# A nanobody against a bacterial phosphoesterase

The starting design was a nanobody (VHH) modelled against a bacterial phosphoesterase. All structures and binding outcomes here were predicted by computer, and none was measured.

Target sequence: MHILVVSDSHGNTSNLKEAMLRHPEITRVLHCGDGEADIVALSAAYPSVRFDAVRGNCDLGALFPLRRLLRIAGRRIFMTHGHSYGTKYGVELLLERGRKDRADVVLFGHTHRRLIERQDGILLVNPGSIEGRFPARMATYVVLDLGDGVVTAEGYEL

Starting nanobody: QVQLQESGGGLVQAGGSLRLSCAASGTTIKSDAAGWYRQAPGKEREFVATIASSGFTGYADSVKGRFTISRDNAKNTVYLQMNSLKPEDTAVYYCAVATFDGDDDGSMNLYWGQGTQVTVSS

In silico complex, binder last:
């Protein structure tokens, strides 16, 4: 099973739609925050796609929770924007939360910097910004592979 | 099946108050996030207020201090108390509910009401 992971769309639905077009077989999208309005619009436009999102620090609304613990294909996926975990200063608080929840994957955003690394058996992923303007120079996203083996992630650029 | 019914709109003079209600069926709002959005003629639908499942509230800057979102779990209803109304608050107001099925598959569903007209005369 493959999952499209995006974050920090900040009103840019065009890049998110392009990422979906490049991966037409992927019907599940996870959004790590700062895109509430974008996901509200896209979930209405693409009813065959399953969207899940969290609230970021720039989201004025409160429709989405600050954090989610998802179970997909037998994997525990902790998702948060990261602004409540001090991610501008490091990932230690995120990893602590991932260990408490026995997460296989920890997803976050906020920094606009793509990150894929494994620590303590946890795959830690920030897809970067699908907007691609600030502070990143290009739009990025990630595809998770939840196959029978070890969970992996691959980074993409638009 | 989730259904949302707004009520409480109408005509009011500037400085007046209205309370909008959004009665939900097919879901239990205690576990849901809910919100109000509005759309004036010739404008995009804009965020007004939300209340998270935890009870945390968020407001657009243009209504902060004047509008209050609340929830009555016993009546399965979300409210928007609108005070100190201004002509620029004139719009169709839509209720929205986001449902989450907990941790198992994580599906999000977003539902809208039909809208209720609020008109504020000067």
């Amino acid at each position: 099973m493959h999952i499209l992971v995006v974050s920090d769309s900040h009103g840019n639905t065009s890049n998110l739609k392009e990422a979906m077009l490049r991966h037409p077989e992927i019907t599940r999208v996870l959004h790590c925050g700062d895109g509430e309005a974008d996901i509200v619009a896209l979930s209405a436009a693409y009813p065959s796609v399953r969207f899940d999102a969290v609230r970021g620090n720039c989201d004025l609304g409160a429709l989405f929770p600050l954090r989610r613990l998802l179970r997909i294909a037998g994997r525990r996926i902790f998702m948060t924007h990261g602004h409540s975990y001090g991610t501008k200063y490091g990932v230690e608080l995120l990893l602590e939360r991932g260990r408490k929840d026995r997460a296989d994957v920890v997803l976050f955003g906020h920094t606009h910097r793509r990150l894929i690394e494994r620590q303590d058996g946890i795959l830690l992923v920030n897809p970067g910004s699908i907007e691609g303007r600030f502070p990143a120079r290009m739009a990025t996203y990630v595809v998770l592979d939840l196959g029978d083996g070890v969970v992996t992630a691959e980074g993409y650029e638009l | 099946q989730v259904q949302l019914q707004e009520s409480g709109g109408g005509l009011v003079q500037a400085g007046g108050s209205l309370r909008l209600s959004c009665a939900a069926s097919g879901t239990t709002i205690k576990s849901d996030a809910a919100g109000w959005y509005r759309q004036a003629p010739g404008k995009e639908r804009e965020f007004v207020a939300t209340i998270a499942s935890s009870g945390f509230t968020g407001y657009a800057d243009s209504v902060k201090g004047r509008f209050t979102i609340s929830r009555d779990n016993a009546k399965n209803t979300v409210y928007l108390q609108m005070n100190s109304l201004k002509p620029e608050d004139t719009a169709v107001y839509y209720c929205a509910v986001a449902t989450f099925d907990g941790d198992d598959d994580g599906s999000m569903n977003l539902y809208w009401g039909q809208g209720t007209q609020v008109t504020v005369s000067s």

Residues are numbered sequentially along each chain, without an antibody numbering scheme.

The nanobody sat over the target loop from Leu60 to Pro65, with its Ala33, Tyr37 and Ala98 gathered around target Leu63. Binder Leu110 and Trp112 rested on Val40 in a target helix, while CDR3 reached target strand residues Arg50, Asp52 and Arg68. Each variant was built on the best design so far, called the parent sequence.

## Ala98Leu

Ala98, in CDR3, lay against target Leu63. The leucine variant outperformed the starting design in silico and became the parent sequence. Leu98 kept that contact and also reached target Phe64, probably burying more of the loop's hydrophobic surface.

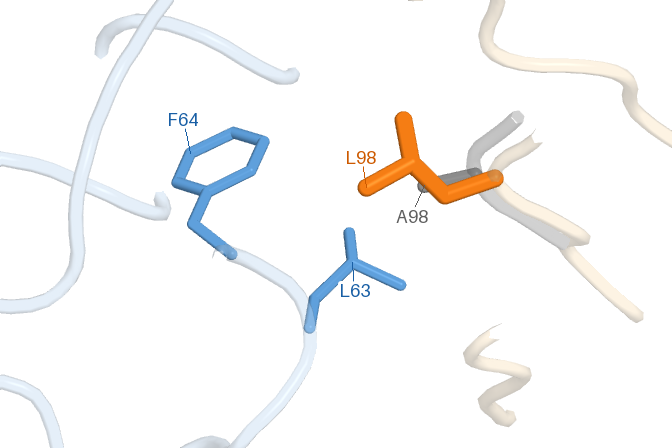
Ala98Leu beside target Leu63 and Phe64, with the old side chain gray, the new one orange and target residues blue. In every panel, a dashed line is a polar contact in that particular model; the discussion ignores those that don't recur across predictions.

## Leu110Phe

Leu110, also in CDR3, rested on target Val40. Phenylalanine came out behind in the prediction and was dropped. The ring touched target Val40, Ser43, Leu63 and Phe64, so the extra contacts brought no benefit; it may have been too bulky between helix and loop.

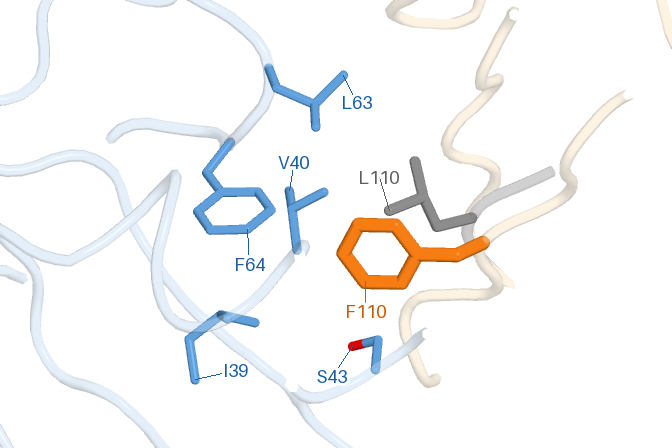
Leu110Phe with target Val40, Ser43, Leu63 and Phe64.

## Ala33Asn

In CDR1, Ala33 made a nonpolar contact with target Leu63. This variant came out ahead in the prediction and was carried forward. Asn33 preserved the packing and hydrogen-bonded to the Leu63 backbone. Loops often leave backbone groups unpaired, and the amide plausibly satisfied one.

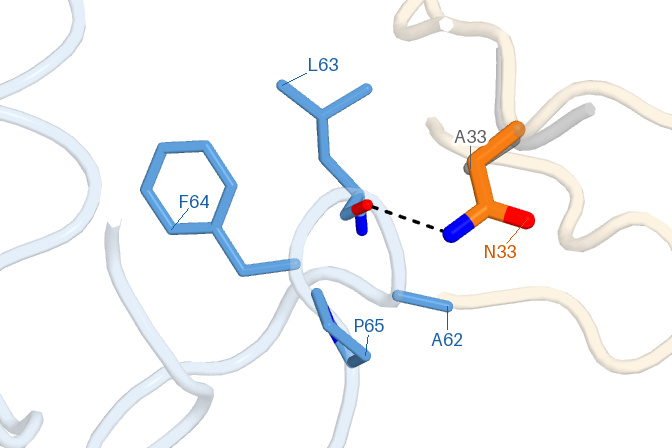
Ala33Asn beside target Ala62 through Pro65.

## Leu110Tyr

Binder Leu110, still against target Val40, was next replaced with tyrosine. The variant underperformed badly in silico, so leucine stayed. No reliable binding pose emerged. Together with the phenylalanine result, this suggested a site unsuited to aromatic rings, where a hydroxyl might add a burial penalty.

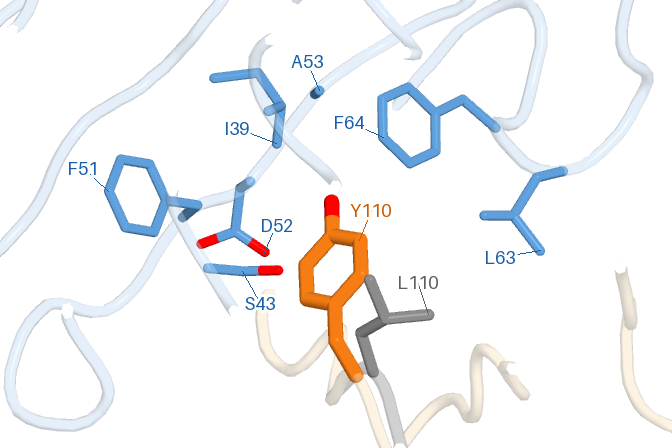
Leu110Tyr with target Ser43, Phe51, Leu63 and Phe64.

## Leu98Met

Binder Leu98 contacted target Leu63 and Phe64. Methionine fell behind the parent sequence in the prediction and was not kept. It touched the same residues, but binder Phe100 lost target Arg68 and binder Leu110 lost target Val40. The longer, unbranched chain may have disturbed the packing of CDR3.

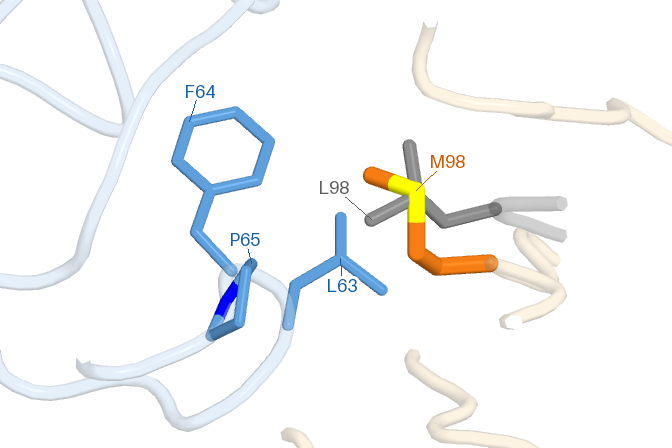
Leu98Met near target Leu63, Phe64 and Pro65.

## Asp104Ala

Asp104 in CDR3 formed a backbone-to-backbone hydrogen bond with target Arg71. Alanine performed about equally in silico, and the parent sequence was retained. Ala104 only grazed Arg71, while binder Ser107 replaced binder Asp105 as a hydrogen-bond partner of target Arg28. The carboxylate at 104 appeared to contribute little.

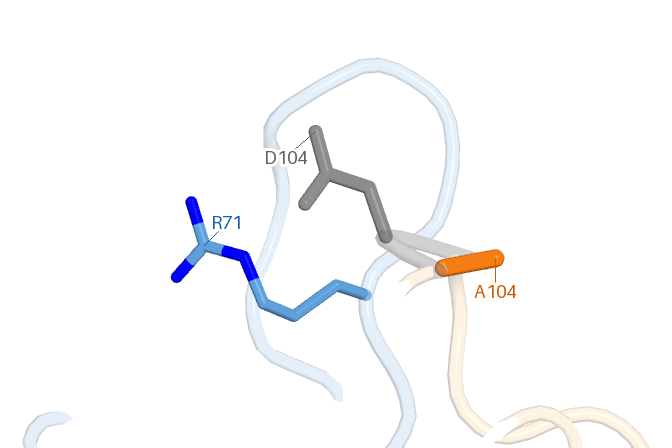
Asp104Ala beside target Arg71.

## Asp101Ser/Ser107Asn/Met108Leu/Asn109Gln

Of these CDR3 residues, Asp101 and Asn109 had no consistent target contact. Ser107 hydrogen-bonded to target Arg50, and Met108 lay against target Phe51, Asp52, Ala53 and Phe64, its backbone bonding to Asp52. The combination outperformed the parent sequence in silico and replaced it.

The pose shifted. Asn107 met target Leu70 and hydrogen-bonded to the Arg71 backbone, the Leu108 backbone bonded to target Arg50 and Arg68, and Gln109 leaned on Arg50. Ser101 stayed out of contact. Framework Glu44 and Arg45 reached the target helix, while binder Phe100 left target Pro65 and Arg68. The new arrangement may have suited the strands better, but no single substitution could be credited.

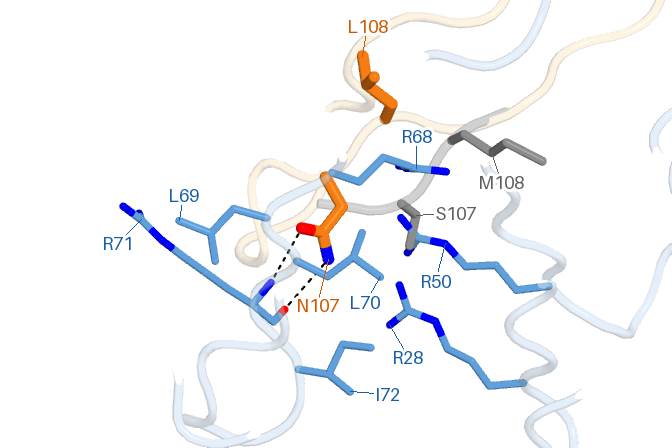
Met108Leu and Ser107Asn with target Arg50, Arg68, Leu70 and Arg71.

## Leu98Glu

Here glutamate replaced binder Leu98, which adjoined target Leu63 and Phe64. It came out far behind in the prediction and was discarded. The model found no dependable pose, probably because burying a charge against hydrophobic side chains is costly.

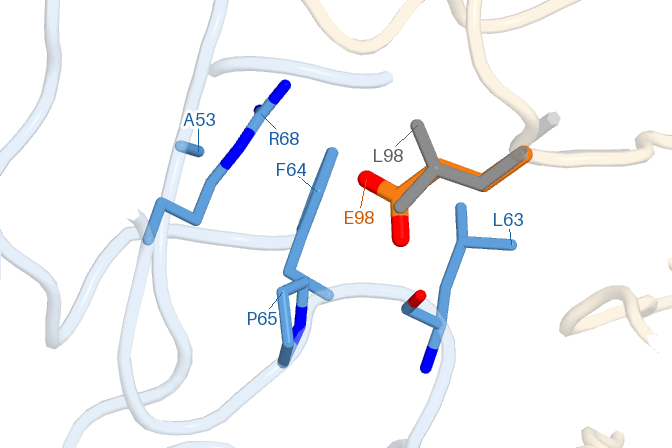
Leu98Glu laid onto the earlier design's pose, near target Leu63, Phe64 and Pro65.

## Asp105Leu

In the shifted CDR3, Asp105 only brushed target Arg28 and Arg71. Leucine underperformed by a wide margin in silico, leaving the parent sequence unchanged. Leu105 scarcely reached target Leu69, and despite new packing elsewhere, binder Asn107 lost its bond to target Arg71 and binder Leu110 lost target Leu63. Aspartate may have supported the loop's shape or complemented the nearby arginines.

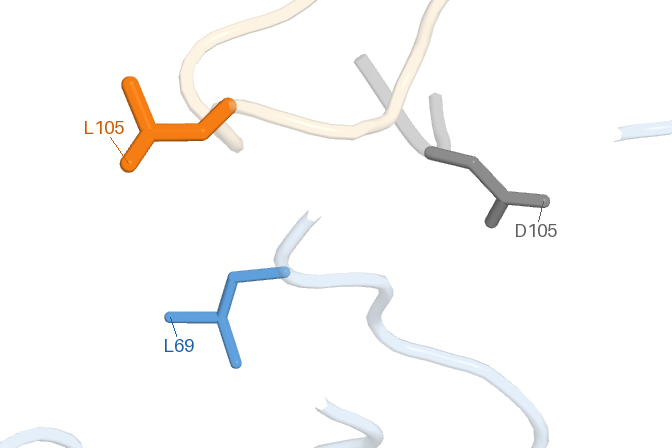
Asp105Leu near target Leu69, with the old binder laid onto the new pose.

## Gly35Trp

Gly35 in CDR1 made only glancing contact with target Leu63. The prediction put tryptophan far behind, and glycine remained. No convincing pose was found, suggesting that the space beside Leu63 could not accept a large side chain.

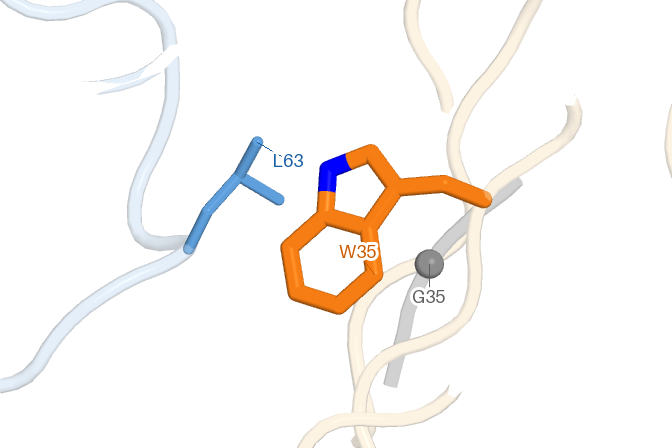
Gly35Trp beside target Leu63.

## Asn107Tyr

Binder Asn107 touched target Leu70 and bonded to the Arg71 backbone. Tyrosine strongly underperformed in silico and was set aside. It turned to target Arg28 and Arg50, hydrogen-bonding to the latter, while the binder Leu108 backbone exchanged its bonds to target Arg50 and Arg68 for one to Asp52. The ring seemed to displace a more favorable hydrogen-bond network.

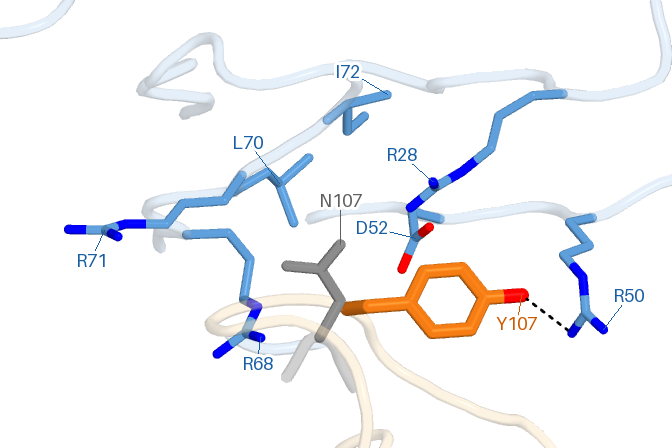
Asn107Tyr with target Arg28, Arg50, Leu70 and Arg71.

## Ala96Met

Ala96, at the base of CDR3, was just within reach of target Leu63. Methionine came out far behind in the prediction and was not adopted. The complex could not be modelled with confidence, perhaps because the larger side chain crowded Leu63.

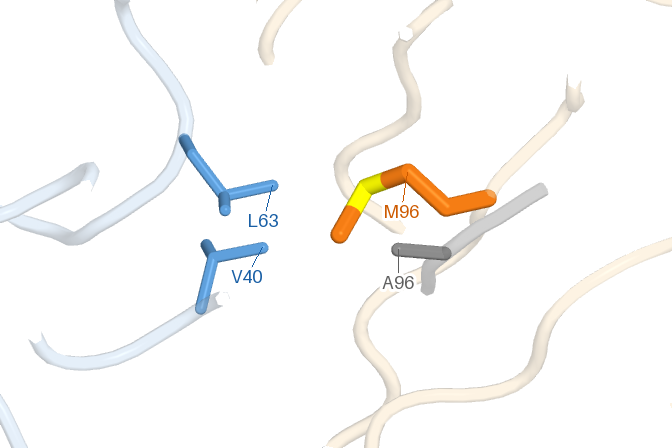
Ala96Met near target Val40 and Leu63.

## Gly58Thr

In CDR2, Gly58 skimmed target Leu60. Threonine outperformed glycine in silico, giving a new parent sequence. Thr58 hydrogen-bonded to the Leu60 backbone, likely anchoring that end of the loop. Target Leu63 traded contact with binder Leu98 for Ala96, binder Asp105 settled against target Arg71, and binder Phe56 loosened from target Ala62.

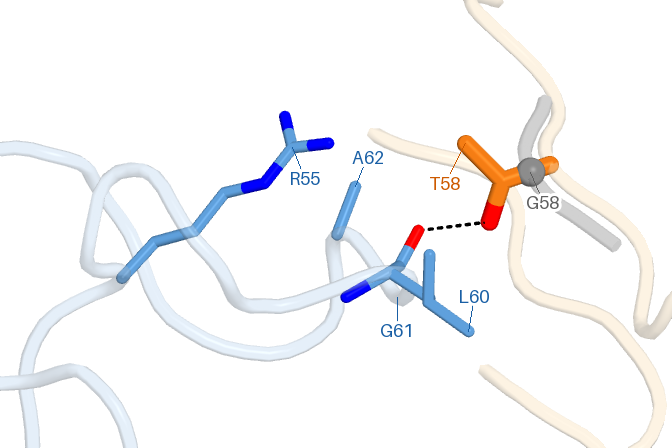
Gly58Thr with target Arg55, Leu60, Gly61 and Ala62.

## Gly35Asp/Phe56Glu/Asp103His/Leu108Gly

Binder Gly35 lightly touched target Leu63, as CDR2 Phe56 did target Arg55 and Ala62. In CDR3, Asp103 formed a salt bridge with target Arg50, and the Leu108 backbone bonded to target Arg50 and Arg68. This variant trailed far behind in the prediction and was abandoned. It gave no trustworthy pose. Crowding or charge near Leu63, a lost salt bridge and a more flexible CDR3 were all possible causes, but they could not be separated.

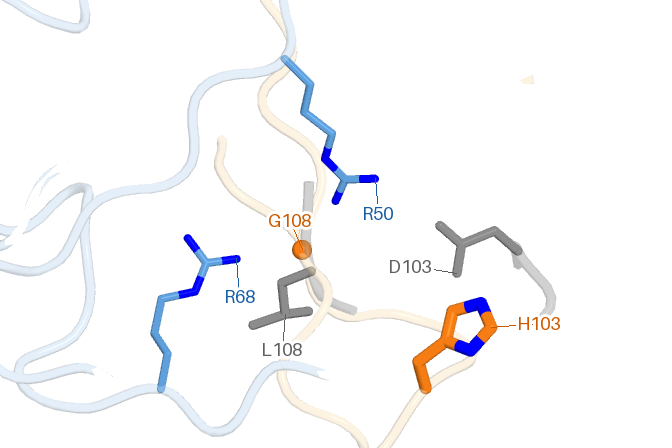
Leu108Gly and Asp103His near target Arg50 and Arg68.

## Thr28Ile

Thr28 in CDR1 had no lasting contact with the target. Isoleucine came out about level in the prediction, so threonine was kept. Ile28 also stayed clear of the interface, which probably explained the tie.

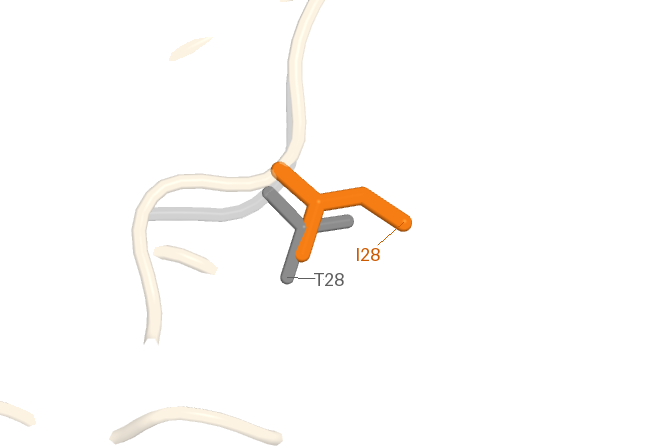
Thr28Ile, with no target residue close enough to be drawn.

## The final design

The best design carried Ala33Asn/Gly58Thr/Ala98Leu/Asp101Ser/Ser107Asn/Met108Leu/Asn109Gln. It far outperformed the starting nanobody in silico, with a confidently predicted interface.

Final sequence: QVQLQESGGGLVQAGGSLRLSCAASGTTIKSDNAGWYRQAPGKEREFVATIASSGFTTYADSVKGRFTISRDNAKNTVYLQMNSLKPEDTAVYYCAVLTFSGDDDGNLQLYWGQGTQVTVSS

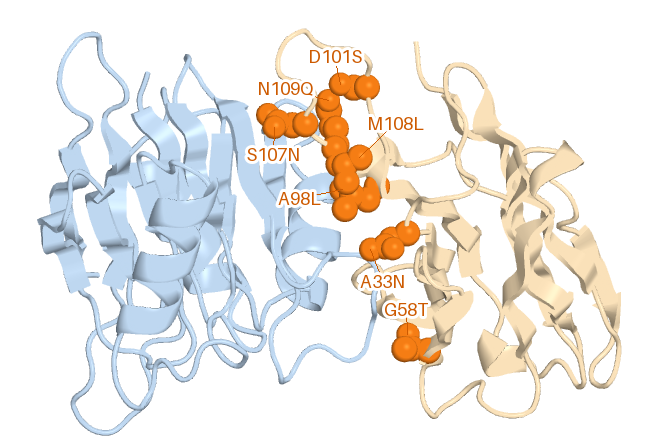
The final complex, with the target pale blue, the binder pale orange and side chains differing from the start as orange spheres.

## What this target wants from a binder

The predictions favored closely fitted hydrophobic packing on the target's Leu60 to Pro65 loop, together with hydrogen bonds to its backbone. Leucine suited binder position 98, finally beside target Phe64 and Pro65, while small polar side chains at 33 and 58 joined Thr50 in bonding to the loop. Binder Gly35 and Ala96, next to target Leu63, were best left small.

Along the target's arginine-rich strands, the favored CDR3 had Asp103 paired with Arg50, Asp105 and Asn107 against Arg71, and the Leu108 backbone bonded to Arg50 and Arg68. Framework Tyr37, Arg45 and Trp112 covered the target helix around Val40.

The predictions disfavored aromatic rings at binder positions 107 and 110, bulk at 35 and 96, methionine or a negative charge at 98, and leucine in place of Asp105.